Lecture notes: substitutions in a nanobody against ribosome-binding factor A

The target is ribosome-binding factor A from Chloroflexota, possibly one domain of the full protein.

Target sequence: MARTREISKQRIQEGLHQVLADLLRLELRDERLQFVTITSVALDAALATAEVWVCAPAGKPNLQSKILAALDENSPLLRRELAARVRLRRIPALRFRWDPAPDHAAHMEDLIASLPDAHA

Starting nanobody, numbered sequentially along the chain: QVQLVESGGGSVQAGGSLRLSCVASGDTFSIYAMGWFRQAPGKEREGVAALRVSKGTTYYADSVKGRFTVSLDNAKNTVYLQMNSLKPEDTALYYCAALVMERGSDNEDVPILYWGQGTQVTVSA

This is the structural model for those sequences.
Amino acid sequence: MARTREISKQRIQEGLHQVLADLLRLELRDERLQFVTITSVALDAALATAEVWVCAPAGKPNLQSKILAALDENSPLLRRELAARVRLRRIPALRFRWDPAPDHAAHMEDLIASLPDAHA
Amino acid sequence: QVQLVESGGGSVQAGGSLRLSCVASGDTFSIYAMGWFRQAPGKEREGVAALRVSKGTTYYADSVKGRFTVSLDNAKNTVYLQMNSLKPEDTALYYCAALVMERGSDNEDVPILYWGQGTQVTVSA
Repeated sequence: MARTREISKQRIQEGLHQVLADLLRLELRDERLQFVTITSVALDAALATAEVWVCAPAGKPNLQSKILAALDENSPLLRRELAARVRLRRIPALRFRWDPAPDHAAHMEDLIASLPDAHA
Repeated sequence: QVQLVESGGGSVQAGGSLRLSCVASGDTFSIYAMGWFRQAPGKEREGVAALRVSKGTTYYADSVKGRFTVSLDNAKNTVYLQMNSLKPEDTALYYCAALVMERGSDNEDVPILYWGQGTQVTVSA
């Protein structure tokens, strides 16, 4: 039961990742999103929310803020296009997050080690 | 906000094994990475092992490679540290940590590190 649910969740995550990447590349007309890459998609246990991790090449000041705002503005369109392309009973809400490791795996240990010991 | 609770620490003889667990709760979907740090008396805290939550990619300090394994159970929001071939120099207080990307007022994500209370590992000769 738990393993079957996890396998299904992984397949859904991979499908969402592929469709969203295609939509960003081919269907959206928003110039702010031209060079955005989706690095991963994670679903919650209820399959109600998808956490979509993104990055982009370095650029002008406030690039992250502009990209995240553009993704939020386009979320209704992205959800409508997902509904047309994936066969899910309910399309998850999309939450966009900035991926802090644009070089992905190369420096993850260094990233964790370099952060301050700050806490809430 | 994220809360972390470690367990599994204890005393073992050199060559023994222990498995640490860390259960995450709260806004766990903002967690980018989870990992283990340790601090021995009179030393600075050092990173031991970490993983990228959604991808499962793992990272290890050179001193533990081949002996320690970090893994994640997504269904339980639990990260594990399997510690094999333990040595006296592994004696330390082990902390679970979570790297969370929090959205600031400028609509940018910033990395914040959350810490557990720590669990003691003692390895006798």

Every structure and every binding outcome below is a computer prediction; nothing here has been measured in the laboratory.

1. The first candidate carries two substitutions in CDR1, the first binding loop: S to W at position 30 and Y to E at position 32. Computed binding goes down sharply, and the starting sequence stays the working design. In that design, the binder's S30 hydrogen-bonds to the target's R97, while the binder's Y32 lies against W53, D99, P100 and M108 and also hydrogen-bonds to D99. The model can't place the altered loop reliably, so there are no new contacts to read. One likely contributor is charge, since E32 would bring a negative group towards the target's negative D99. The two substitutions came together, so neither can be blamed alone.

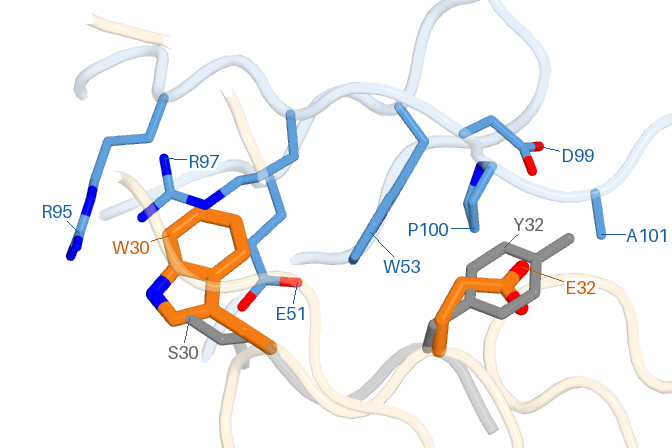
Close-up of S30W and Y32E with target residues including W53, R97, D99 and P100; the old side chains are gray, the new ones orange and the target's residues blue. The close-ups each come from a single predicted structure, whose polar contacts are dashed; the discussion ignores those that don't recur across predictions.

2. The next candidate combines S to R at position 30 in CDR1 with S to T at position 54 in CDR2. The pair is predicted to diminish binding by a wide margin, so the working design is unchanged. Before the change, S30 hydrogen-bonds to the target's R97 and S54 hydrogen-bonds to the target's S40. Afterwards neither residue has a dependable predicted position. Threonine keeps serine's hydroxyl, whereas R30 adds positive charge near the target's R97, so repulsion there is a reasonable suspicion, though the pair doesn't isolate it.

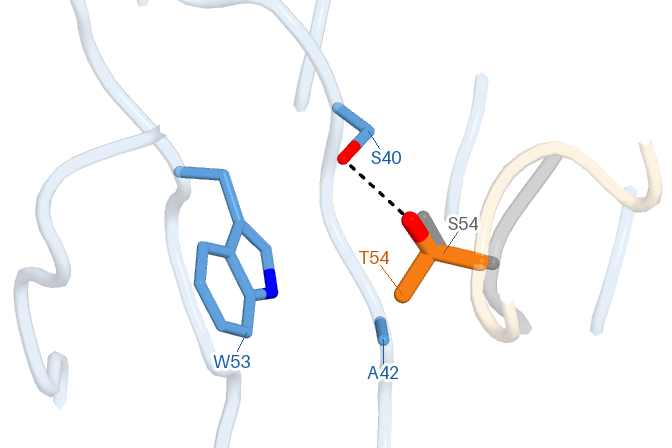
Close-up of S54T with target residues S40, A42 and W53.

3. This candidate has two CDR2 substitutions, A to D at position 50 and S to V at position 54. Computed binding goes up by a large margin, and the candidate becomes the working design. A50 had hardly reached the target's I112. In its place, D50 lies against H107 and M108, and its side chain hydrogen-bonds to the backbone of M108. V54 gives up the hydrogen bond to S40 and rests on A42 instead. The whole binder shifts, bringing framework residue F37 against M108 and E109, while R52 loses its salt bridge with D99. The new polar contact from D50 probably helps, but the pair doesn't show how the gain is shared.

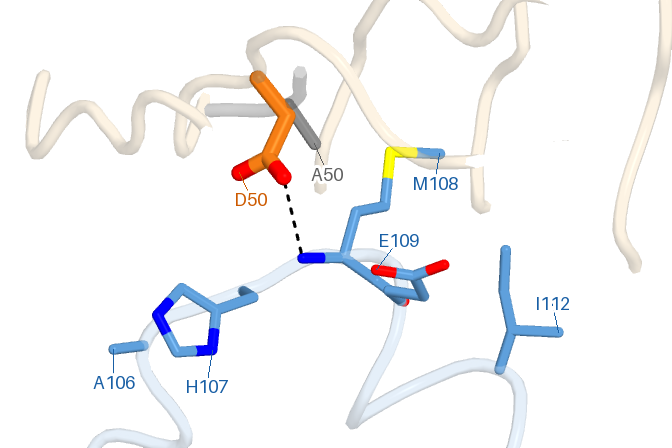
Close-up of A50D with target residues A106, H107, M108, E109 and I112.

4. Three substitutions make up this candidate: G to S at position 35 in CDR1, and D to N at position 106 and P to Q at position 111, both in CDR3. Together they are predicted to diminish binding plainly, and the working design stays. G35 and D106 had little contact with the target to begin with, and S35 and N106 gain nothing of note. P111 had rested on the target's L115; Q111 only grazes P100. The binder shifts again, and S30 loses its hydrogen bond to R97 although R52 and T57 pick up contacts with H104. Putting a polar side chain where a nonpolar one met leucine may be part of the cost, but the trio leaves this unproven.

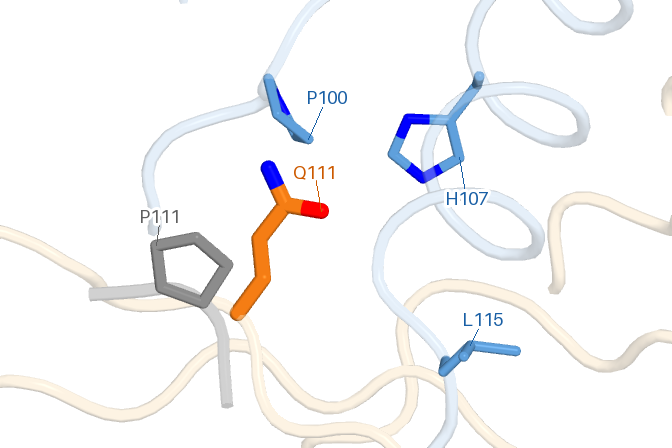
Close-up of P111Q with target residues P100, H107 and L115.

5. Here a single substitution is made in CDR3, M to F at position 101. Computed binding falls steeply, and the candidate is set aside. The contacts at the site itself look no poorer: M101 lies against the target's W53 and P100, and F101 keeps both and adds L115. The losses are elsewhere. S30 no longer hydrogen-bonds to R97, and D109 loses its backbone hydrogen bond to Q64 and its packing on W98. Perhaps the rigid aromatic ring fits less easily than flexible methionine and disturbs its surroundings, but the contacts don't settle it.

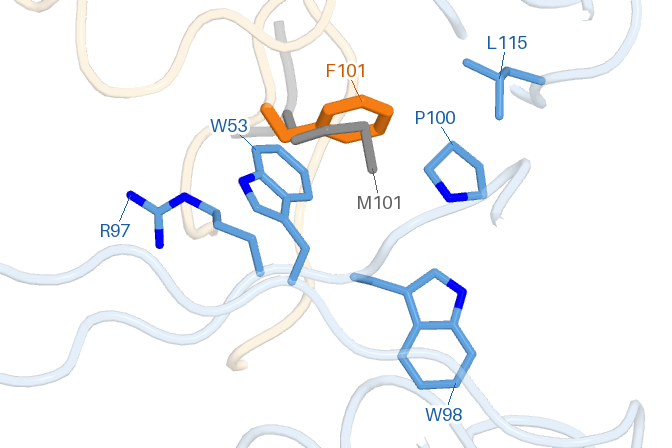
Close-up of M101F with target residues W53, R97, W98, P100 and L115.

6. The next candidate changes D to H at position 106 in CDR3. Computed binding stays about level, so the working design is kept. Both the old aspartate and the new histidine sit at the fringe, only just near the target's S65. A side chain with so little to touch probably has little to lose.

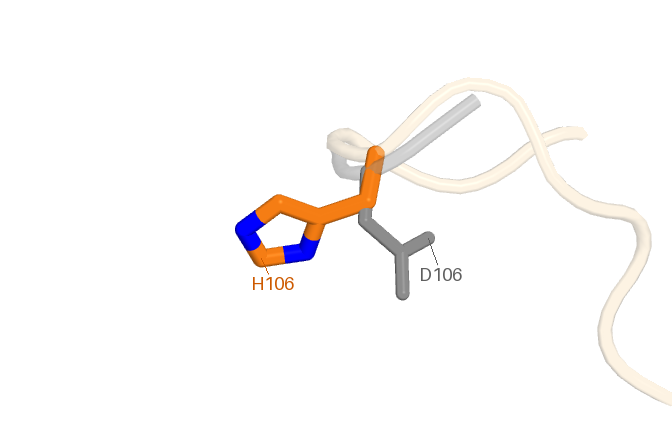
Close-up of D106H, where no target residue is close enough to be drawn.

7. This candidate joins Y to F at position 59 in CDR2 with two neighbouring CDR3 substitutions, N to K at position 107 and E to L at position 108. The set is predicted to diminish binding severely, and the working design holds. There, Y59 lies against the target's H107, N107 hydrogen-bonds through its side chain to the backbone of S65, and E108 rests on Q64 and S65. None of the three replacements can be placed with confidence. L108 would set a greasy side chain against two polar target residues, a plausible weakness, but the blame can't be divided among the three.

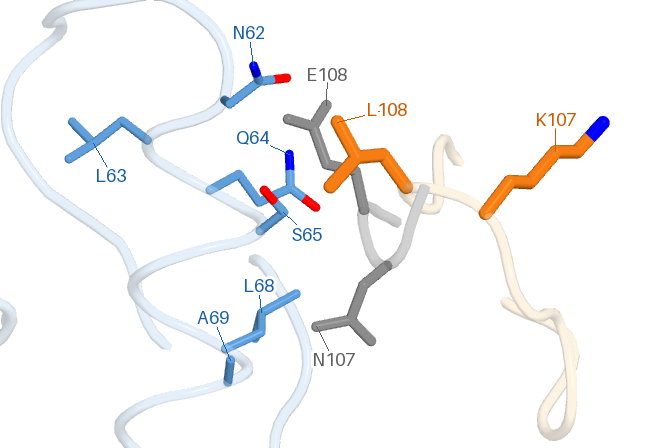
Close-up of N107K and E108L, laid onto the earlier design's pose, with target residues including Q64, S65, L68 and A69.

8. Three larger aromatic residues come in together: S to F at position 30 in CDR1, and L to F at position 99 and D to W at position 109 in CDR3. Computed binding drops drastically, leaving the working design in place. D109 is the busiest of the three. It forms a salt bridge with the target's R97, its side chain hydrogen-bonds to the backbone of W98, and its own backbone hydrogen-bonds to Q64. L99 rests on L111, and S30 hydrogen-bonds to R97. The model finds no trustworthy arrangement for the variant. Tryptophan has no negative charge to offer R97, which may matter, though the other two changes could also contribute.

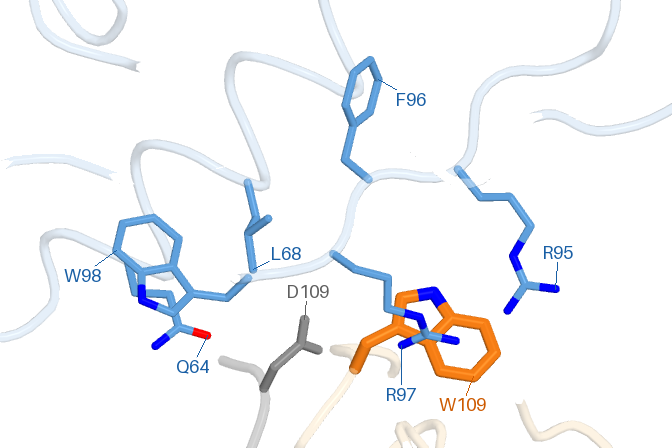
Close-up of D109W, laid onto the earlier design's pose, with target residues including Q64, R97 and W98.

9. This candidate has S to R at position 30 in CDR1, with R to P at position 52 and V to T at position 54 in CDR2. It is predicted to diminish binding clearly, and nothing is carried forward. R30 now lies along the target's E51 but brings its positive charge close to R97, where S30 had made a hydrogen bond. Position 52 trades contact with L111 for contact with H104, and position 54 trades A42 for S40. Like charges at R97 are a likely cost, but the three effects can't be separated.

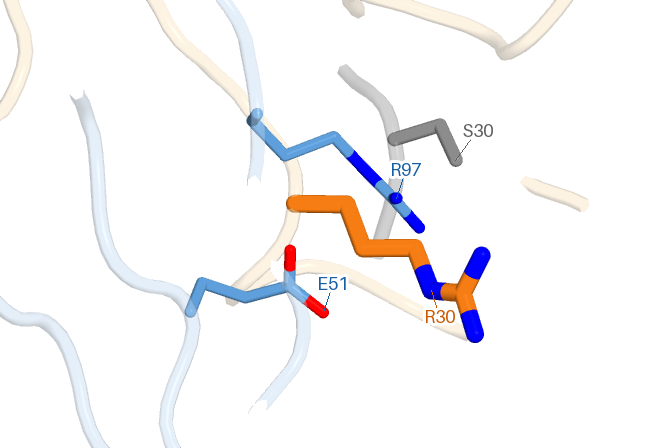
Close-up of S30R with target residues E51 and R97.

10. A lone CDR3 substitution follows, D to I at position 109. Computed binding collapses, and the working design remains. With no other change present, the loss belongs to this position. Isoleucine can't form the salt bridge with the target's R97 or the side-chain hydrogen bond to the backbone of W98, and the model no longer places the complex reliably. Losing the negative charge beside an arginine is the most likely reason.

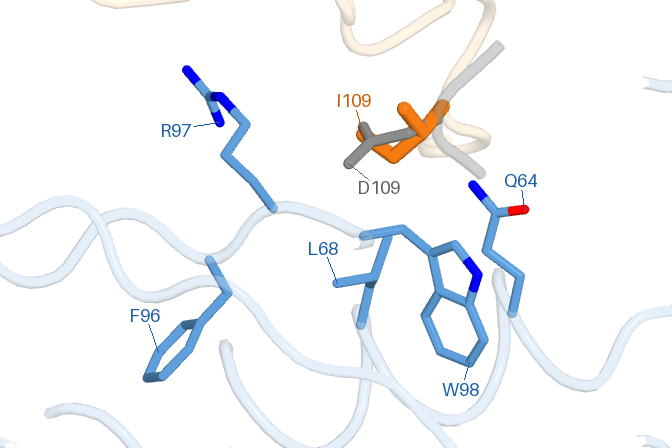
Close-up of D109I with target residues Q64, L68, F96, R97 and W98.

11. The next candidate combines S to N at position 30 in CDR1 with A to L at position 97 and R to H at position 103 in CDR3. The result is a large predicted loss, and the working design is retained. S30 had hydrogen-bonded to the target's R97, A97 had little contact beyond the edge of M108, and R103 had hydrogen-bonded through its side chain to the backbone of F96 despite sitting near the like-charged R97. No reliable new contacts can be read. The shorter histidine may fail to replace R103's reach, but the combination leaves the cause open.

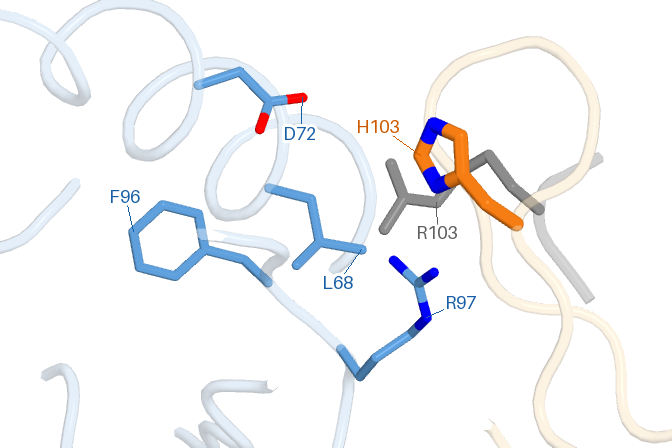
Close-up of R103H with target residues L68, D72, F96 and R97.

12. A single CDR3 substitution, N to H at position 107, leaves computed binding about where it was, so it isn't carried forward. N107's side-chain hydrogen bond to the backbone of S65 disappears, and H107 rests on the target's S65 and A69 instead. Elsewhere, D27 gains a salt bridge with R95 and R52 a hydrogen bond to the backbone of H104, while E108 loses its contact with S65. Gains and losses seem roughly to cancel.

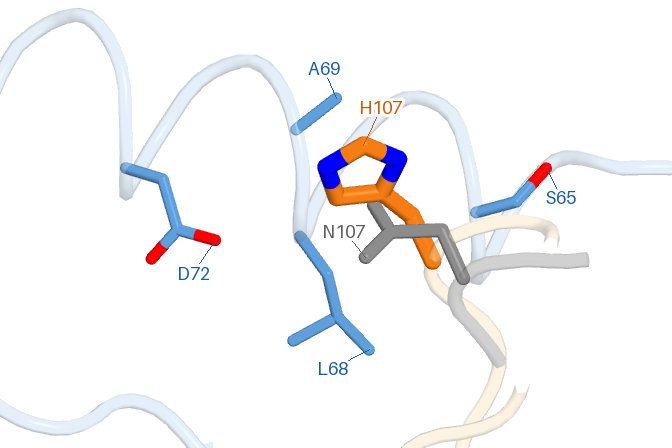
Close-up of N107H with target residues S65, L68, A69 and D72.

13. Next comes F to L at position 29 in CDR1. This substitution is predicted to boost binding clearly, and it enters the working design. F29 had rested on the target's D44 alone; L29 reaches A42, D44, T49 and E51. Around it, D27 forms a salt bridge with R95, and S30 adds hydrogen bonds to E51 and R95. The smaller nonpolar side chain probably settles more easily into this patch.

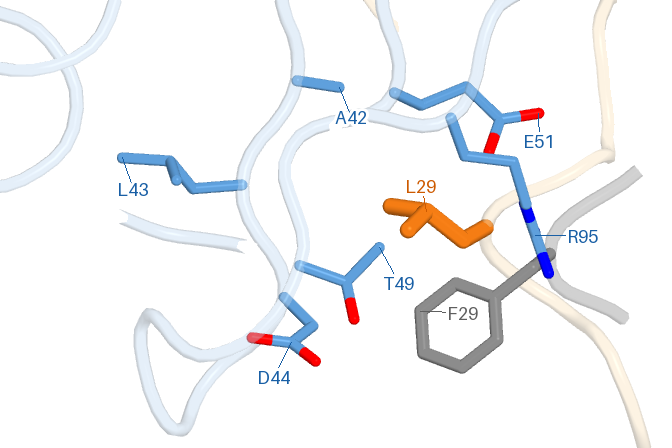
Close-up of F29L with target residues A42, L43, D44, T49, E51 and R95.

14. This candidate takes V to S at position 54 in CDR2, and N to G at position 107 and P to L at position 111 in CDR3. Computed binding goes up plainly, and all three substitutions join the working design. S54, the residue found at the start, touches the target less than V54 did, and G107 gives up the hydrogen bond to the backbone of S65. L111, by contrast, keeps P111's contact with L115 and adds P100. R52 also gains contacts with A101 and H104, and T57 a hydrogen bond to H104. The extra nonpolar contact from L111 is a likely help, but the three changes were not tested apart.

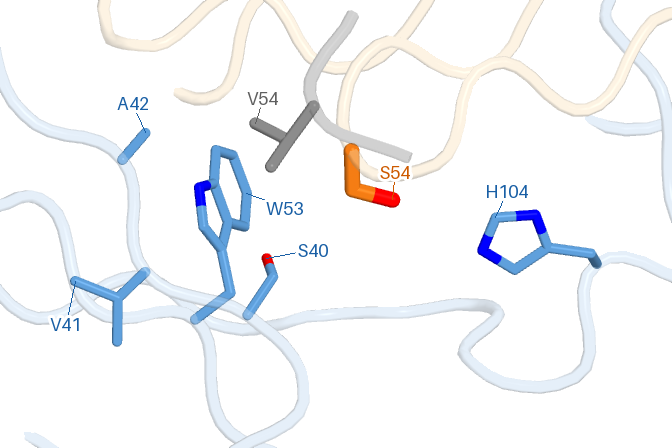
Close-up of V54S with target residues S40, V41, A42, W53 and H104.

15. The last candidate places H at position 29 in place of L and H at position 30 in place of S, both in CDR1, and Q at position 101 in place of M in CDR3. Computed binding goes down heavily, and the working design stands. L29 had lain across A42, L43, D44, T49 and E51; S30 had hydrogen-bonded to E51, R95 and R97; M101 had rested on W53, R97 and P100. The model offers no dependable placement for the replacements. Exchanging two nonpolar side chains for polar ones may well be costly here, though no single change can be singled out.

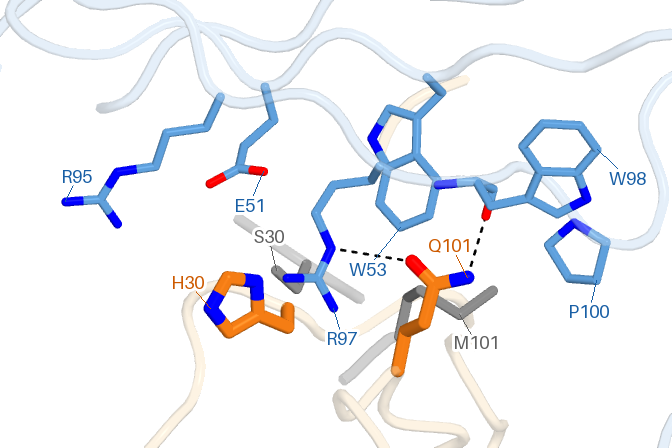
Close-up of S30H and M101Q with target residues E51, W53, R95, R97, W98 and P100.

The best design overall is therefore the one from candidate 14, with computed binding far above the start. It differs from the starting sequence by F29L, A50D, N107G and P111L.

Final design: QVQLVESGGGSVQAGGSLRLSCVASGDTLSIYAMGWFRQAPGKEREGVADLRVSKGTTYYADSVKGRFTVSLDNAKNTVYLQMNSLKPEDTALYYCAALVMERGSDGEDVLILYWGQGTQVTVSA

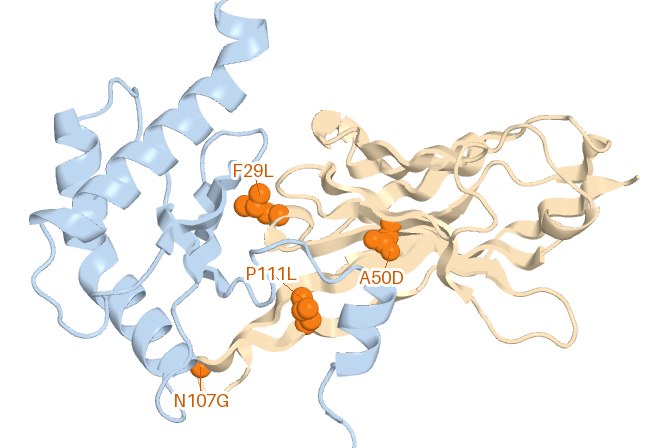
The whole final complex, with the target in pale blue, the binder in pale orange and the side chains that differ from the start as orange spheres.

What this target wants from a binder

The predictions favor a negative side chain at position 109, facing the target's R97. This is the firmest lesson, because isoleucine alone fails there, and tryptophan fails too, though in company. Position 101 favors methionine against W53 and P100: phenylalanine alone costs a great deal, and glutamine appears only in a losing set. Position 29 favors leucine over phenylalanine, while histidine was tried only alongside other changes.

Other lessons are less certain. Serine at position 30 sits among E51, R95 and R97, and every set replacing it loses, whether with a large, charged or small polar residue; none was tested alone. Aspartate at position 50 and leucine at position 111 each arrived in a winning group, so their own shares are unknown. Y32, which meets W53, D99 and P100, is best kept on present evidence. Positions 106 and 107 look more forgiving, since histidine is neutral at each. Position 54 has no clear preference: serine and valine both occur in improved designs.

What to avoid, on these predictions, is removing the negative charge that faces R97, adding positive charge at position 30, and placing polar side chains where nonpolar ones meet the target's nonpolar surface.